# Side-chain choices in a nanobody against a phage tail assembly protein

The target is a phage tail assembly protein from Burkholderiaceae, possibly a single domain of it. Its site combines helices bearing hydrophobic and charged side chains with a loop near the C-terminus.

Target sequence: MDSNVDSNVASDATDRVDSVTIRLNYPATFDGVVRDTLTLRRPKVRDMRAAQKIAPGDEEGQELAIFAALAGVSPNDLEGMDLGDYHRVQDAYFRLTSAGKNQPENAQGAGKAAA

Starting nanobody: EVQLVESGGGLVQPGGSLRLSCAASGFTISFRIMSWVRQAPGKGLEWIGRIFSSGTTDYNPSLQSLVTISRDNSKNTLYLQMNSLRAEDTATYYCARIELLNGIVMDYWGQGTTVTVSS

Nothing here is measured: all structures and outcomes are computed predictions. Numbering is sequential along each chain, with no antibody scheme. Residues belong to the binder unless assigned to the target, and CDR1, CDR2 and CDR3 are the binder's three recognition loops. Each variant is made from and compared with the running best, initially the starting nanobody.

## 1. Positions 103 and 107

In which direction does p.Gly103Leu/p.Asp107Tyr shift affinity?

Neither; predicted affinity is about the same, and the start remains the running best. In CDR3, Gly103 only grazes target Phe94, whereas leucine meets target Met48. Asp107 lies near the like-charged target Glu59, while tyrosine rests on target Pro104 and hydrogen-bonds to the target loop's backbone. The pose shifts: Arg32 gains salt bridges to target Glu60 and Glu63, and Ser30 loses target His87. Gains and losses may cancel.

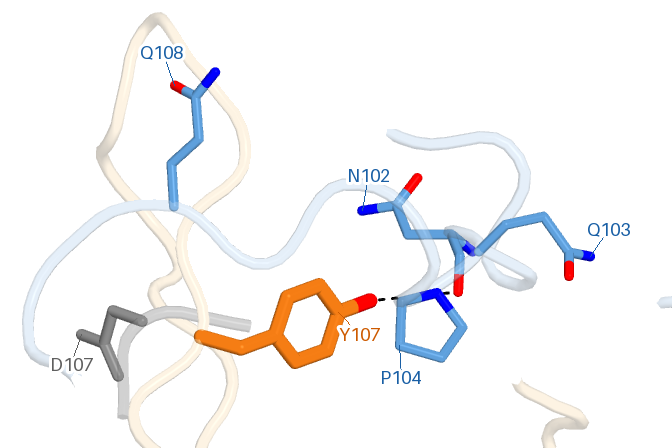
Position 107 (p.Asp107Tyr) near target Asn102, Pro104 and Gln108, with the old binder laid onto the new pose, the old side chain gray, the new orange and target residues blue. Only one of the repeated predictions is pictured each time, with dashes for its possible hydrogen bonds; the discussion ignores those that don't recur across predictions.

## 2. Positions 52 and 53

What does p.Phe52Met/p.Ser53Leu do to binding?

It impairs predicted binding and is dropped. In CDR2, Phe52 lies against target Phe94, while Ser53 touches target His87 and hydrogen-bonds to target Gln90. The variant cannot be placed reliably, so its contacts are unknown. Losing the aromatic pairing is a plausible cost, but the two mutations are not separated here.

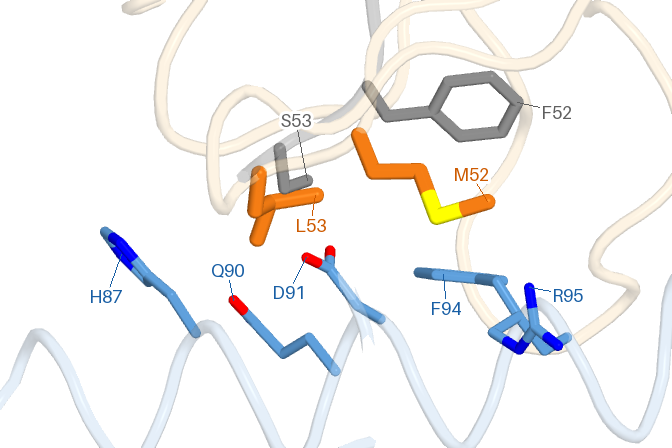
The p.Phe52Met/p.Ser53Leu pair with target His87, Gln90 and Phe94.

## 3. Position 31

Is p.Phe31Pro expected to enhance or reduce affinity?

It is expected to reduce it, so Phe31 stays. This CDR1 residue contacts target Leu83, Tyr86 and His87, with a backbone hydrogen bond to target Gln90. The variant has no dependable pose. Proline removes the aromatic ring and restricts the backbone, and either could be responsible.

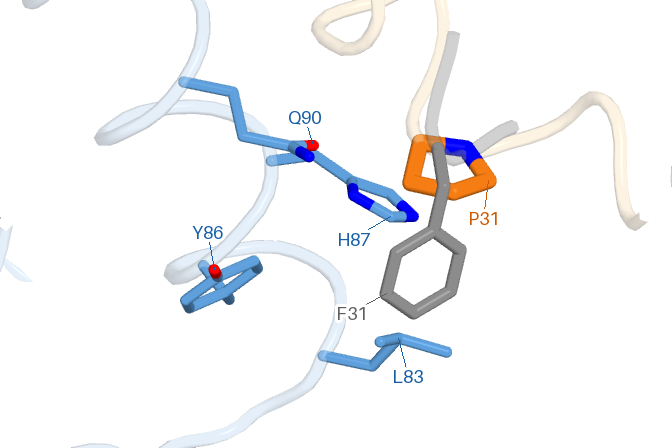
The p.Phe31Pro variant laid onto the earlier pose, beside target Leu83, Tyr86, His87 and Gln90.

## 4. Position 99

Which way does p.Glu99Arg move affinity?

Upward; predicted affinity rises, and this becomes the running best. Glu99 in CDR3 has no stable target partner. Arginine forms a salt bridge with target Glu59 and a hydrogen bond to target Gln62. Arg97 also pairs with that glutamate, although Ser30 loses target His87. The benefit could come from the new bonds or from removing a negative charge near an acidic patch.

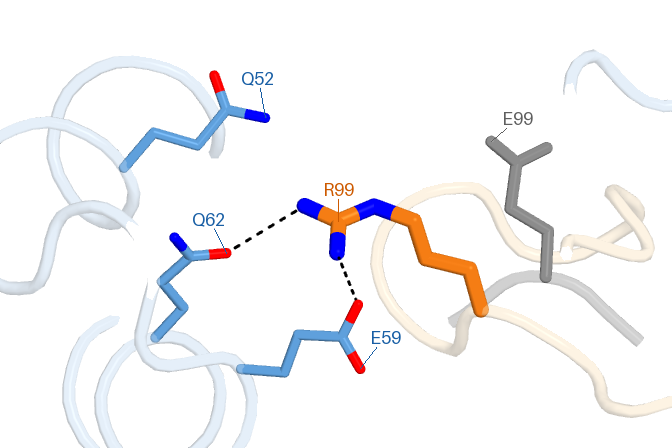
Position 99 (p.Glu99Arg) with target Gln52, Glu59 and Gln62.

## 5. Positions 98 and 103

How does p.Ile98Arg/p.Gly103Leu affect binding?

It severely impairs modelled binding, and neither mutation is kept. In CDR3, Ile98 sits against target Phe94 and Glu105, and Gly103 skims target Phe94 and Thr97. No reliable complex emerges afterward. Added charge and bulk may be hard to fit around the target's aromatic ring, though neither mutation can be blamed alone.

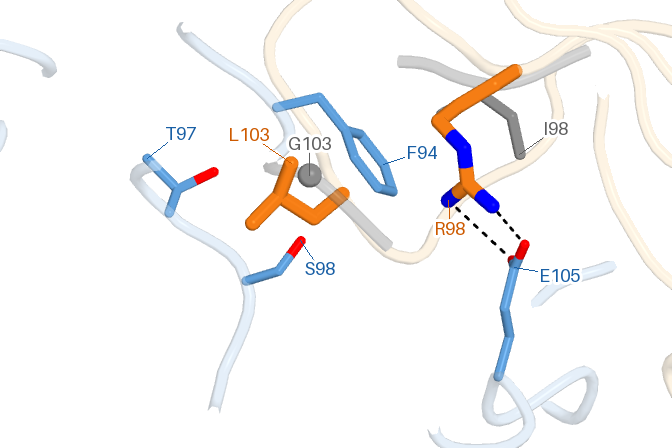
The p.Ile98Arg/p.Gly103Leu pair with target Phe94, Thr97 and Glu105.

## 6. Position 104

Should p.Ile104Leu be affinity-enhancing or affinity-reducing?

It is expected to be neither, and the running best stands. This CDR3 side chain trades target Glu105 and Asn106 for target Phe94 and Gln103, while Arg99 loses its hydrogen bond to target Gln62. The two isomers seem to offer comparable packing in different places.

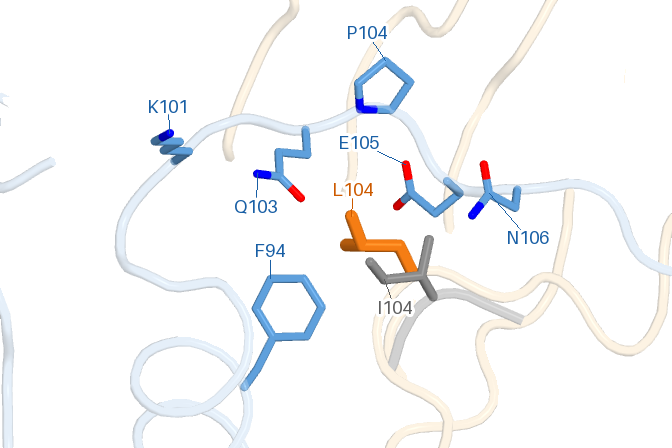
Position 104 (p.Ile104Leu) among target Phe94, Gln103, Glu105 and Asn106.

## 7. Position 107

In which direction does p.Asp107Glu shift affinity?

Neither; computed affinity is essentially unchanged, so Asp107 stays. The longer side chain still holds a negative charge near target Glu59, presumably preserving any repulsion. A backbone hydrogen bond to target Lys112 disappears, while Arg32 gains a salt bridge to target Glu63.

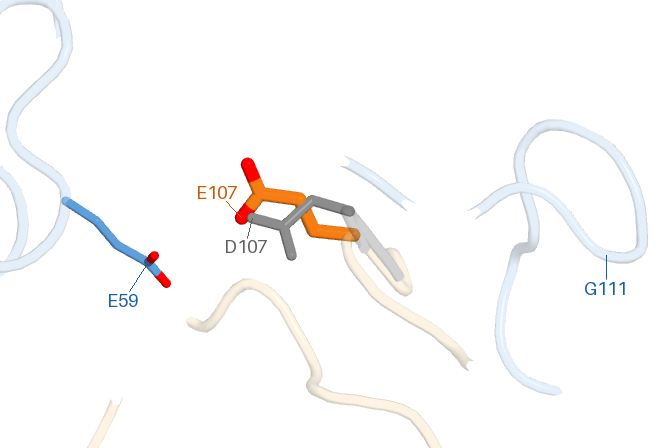
Position 107 (p.Asp107Glu) with target Glu59 and Gly111.

## 8. Position 54

What does p.Ser54Lys do to binding?

It greatly weakens predicted binding and is discarded. Ser54 in CDR2 hydrogen-bonds to target Asp91. Lysine might seem a natural partner for aspartate, yet the variant finds no convincing placement. The position probably suits a short hydrogen-bonding group better than a long charged one.

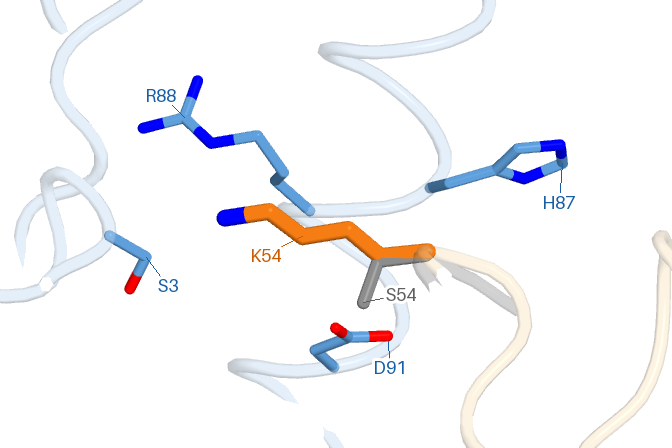
The p.Ser54Lys variant laid onto the earlier pose, near target His87, Arg88 and Asp91.

## 9. Position 33

Is p.Ile33Asp expected to enhance or reduce affinity?

A large reduction is expected, so Ile33 stays. This CDR1 residue presses against target Phe94, and with aspartate the pose becomes uncertain. A carboxylate beside that ring would likely have to shed water without gaining a compensating partner.

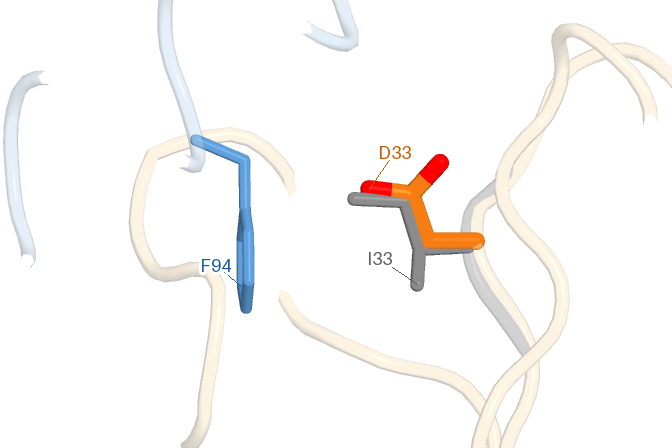
The p.Ile33Asp variant laid onto the earlier pose, beside target Phe94.

## 10. Positions 58 and 101

Which way does p.Asp58Tyr/p.Leu101Phe move affinity?

Downward; predicted affinity drops sharply, and the pair is rejected. Asp58 in CDR2 forms a salt bridge with target Arg95. Leu101 in CDR3 nestles among target Met48, Gln62 and Ile66, with a backbone hydrogen bond to target Tyr93. The variant cannot be positioned with confidence. Tyrosine removes the charge and phenylalanine may crowd the helices, but their shares of the loss are unknown.

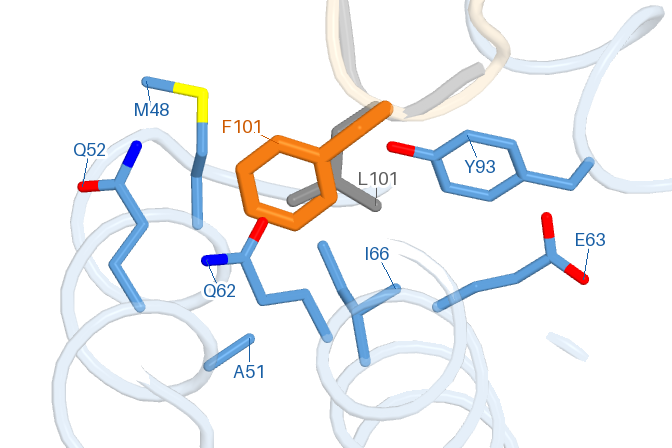
Position 101 (p.Leu101Phe) with target Met48, Gln62, Ile66 and Tyr93.

## 11. Positions 103 and 104

How does p.Gly103Leu/p.Ile104Ser affect binding?

It strongly impairs computed binding and is not carried forward. Beforehand, Gly103 brushes target Phe94 and Thr97, and Ile104 contacts target Glu105 and Asn106. Afterward, no trustworthy pose remains. Losing glycine may restrict CDR3, as may happen in variant 5, but variant 1 tolerates Leu103 in a shifted pose, so any penalty appears to depend on context.

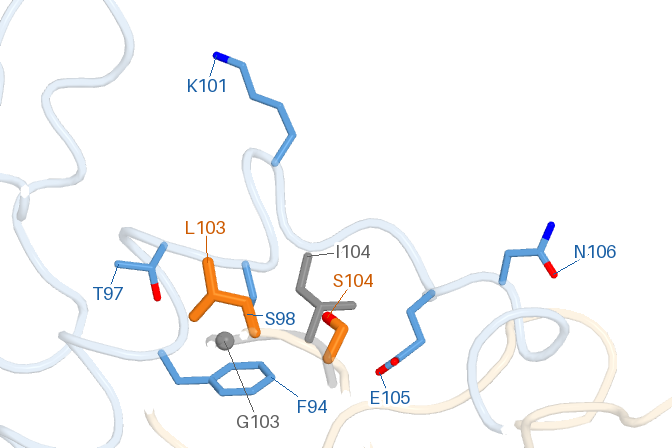
The p.Gly103Leu/p.Ile104Ser pair with target Phe94, Thr97, Glu105 and Asn106.

## 12. Position 52

Should p.Phe52Asn be affinity-enhancing or affinity-reducing?

It is expected to be strongly reducing, so Phe52 stays. The ring covers target Asp91, Phe94 and Arg95, whereas the asparagine variant has no reliable placement. A small polar amide probably cannot replace that broad surface. A preference for the ring would also fit the loss with methionine in variant 2.

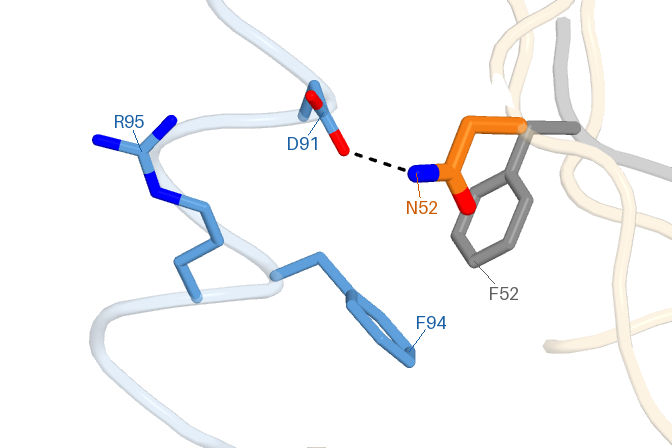
Position 52 (p.Phe52Asn) with target Asp91, Phe94 and Arg95.

## 13. Position 99

In which direction does p.Arg99Gly shift affinity?

Neither; predicted affinity holds about level, and the running best keeps Arg99. Glycine gives up the bonds to target Glu59 and Gln62. The pose shifts, and Leu100 leaves target Gln90, Tyr93 and Phe94 for target Glu59. This suggests that variant 4 benefits more from losing glutamate than from gaining arginine, although the rearrangement may also compensate.

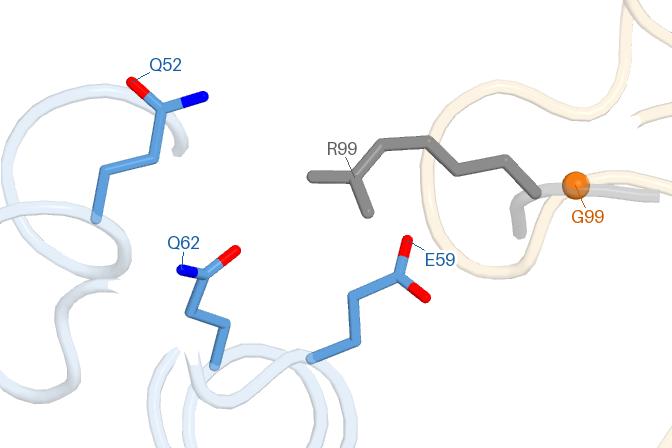
Position 99 (p.Arg99Gly) with target Gln52, Glu59 and Gln62.

## 14. Position 53

What does p.Ser53Ile do to binding?

It enhances predicted binding and becomes the running best. Isoleucine loses serine's hydrogen bond to target Gln90 but still contacts that residue and target His87. It adds packing and a backbone hydrogen bond with target Asp91. Fuller coverage of the helix apparently outweighs the losses, which include the salt bridge from Arg97 to target Glu59.

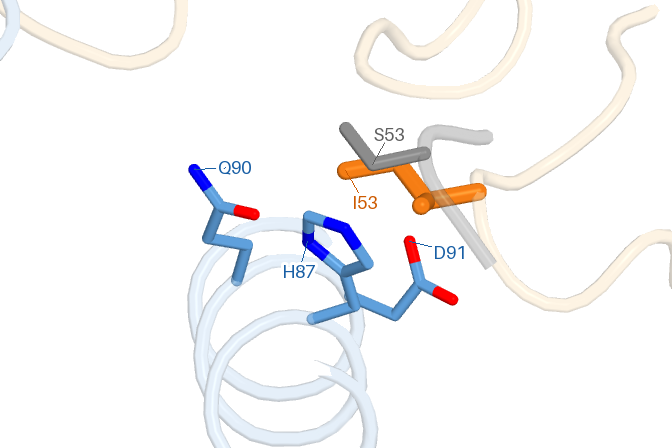
Position 53 (p.Ser53Ile) with target His87, Gln90 and Asp91.

## 15. Position 50

Is p.Arg50Gln expected to enhance or reduce affinity?

It is expected to reduce it, so Arg50 stays. Both side chains at this CDR2 position lean on target Phe94, and Arg99 even regains packing against target Glu59. The contacts do not explain the decline.

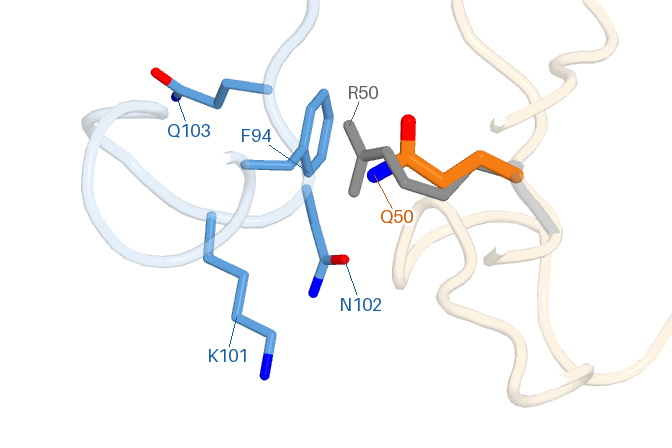
Position 50 (p.Arg50Gln) with target Phe94, Lys101, Asn102 and Gln103.

## 16. Positions 102 and 104

Which way does p.Asn102Gly/p.Ile104Gly move affinity?

Upward; modelled affinity rises, and both mutations join the running best. Position 102 loses its faint contact with target Met48 and Gln52. Position 104, by now packed against target Phe94 and Ser98, merely grazes them as glycine. Between the two, Gly103 gains a backbone hydrogen bond to target Ser98. A more flexible CDR3 may permit that bond, but the credit belongs to the pair.

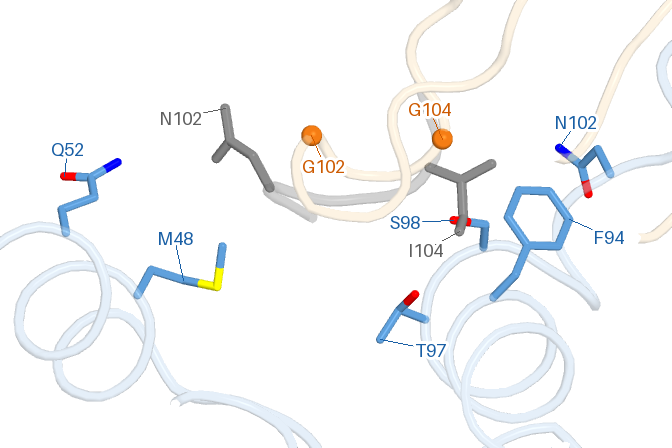
The p.Asn102Gly/p.Ile104Gly pair with target Met48, Gln52, Phe94 and Ser98.

## 17. Position 53

How does p.Ile53Leu affect binding?

It leaves predicted binding about the same, so Ile53 stays. Leucine keeps the contacts with target His87 and Gln90 and the backbone hydrogen bond to target Asp91, against which it also packs. Elsewhere, Gly103 loses its bond to target Ser98. Either aliphatic residue seems suitable, which points to Met52 as the likelier problem in variant 2, although the backgrounds differ.

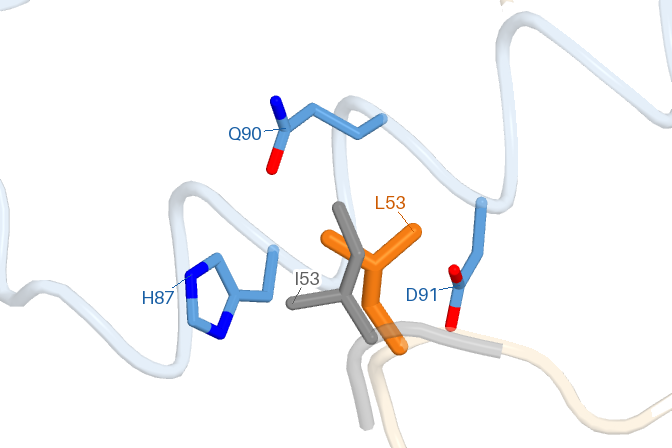
Position 53 (p.Ile53Leu) with target His87, Gln90 and Asp91.

## The resulting design

The overall best is variant 16, which carries p.Ser53Ile/p.Glu99Arg/p.Asn102Gly/p.Ile104Gly. Its predicted binding is far better than that of the start, and its interface is modelled with confidence.

Final sequence: EVQLVESGGGLVQPGGSLRLSCAASGFTISFRIMSWVRQAPGKGLEWIGRIFISGTTDYNPSLQSLVTISRDNSKNTLYLQMNSLRAEDTATYYCARIRLLGGGVMDYWGQGTTVTVSS

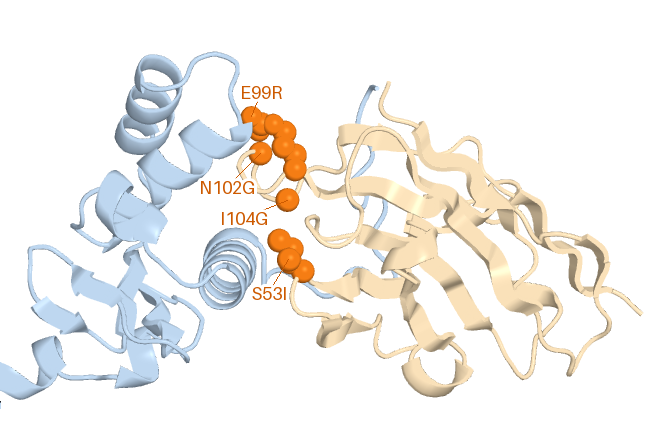
The whole final complex, with the target pale blue, the binder pale orange and the side chains that differ from the start as orange spheres.

## What this target wants

The predictions favor nonpolar packing around target Phe94, supplied by Ile33, Phe52, Ile98 and Leu100, with arginine preferred to glutamine at position 50. Along the same helix, they favor Phe31 against target His87, isoleucine or leucine at 53, and a small hydrogen-bonding Ser54 at target Asp91. Asp58 pairs with target Arg95, and Leu101 reaches target Met48 and Tyr93, although these two binder positions are tested only together.

Near target Glu59, position 99 fares better without a negative charge, with arginine and glycine performing similarly. Glycines at 102 to 104 are favored as a set, perhaps because they let the backbone reach target Ser98.

The predictions argue against proline at 31, aspartate at 33, loss of the ring at 52 and lysine at 54. Arginine at 98, leucine at 103 and serine at 104 also call for caution, though that evidence comes only from paired mutations.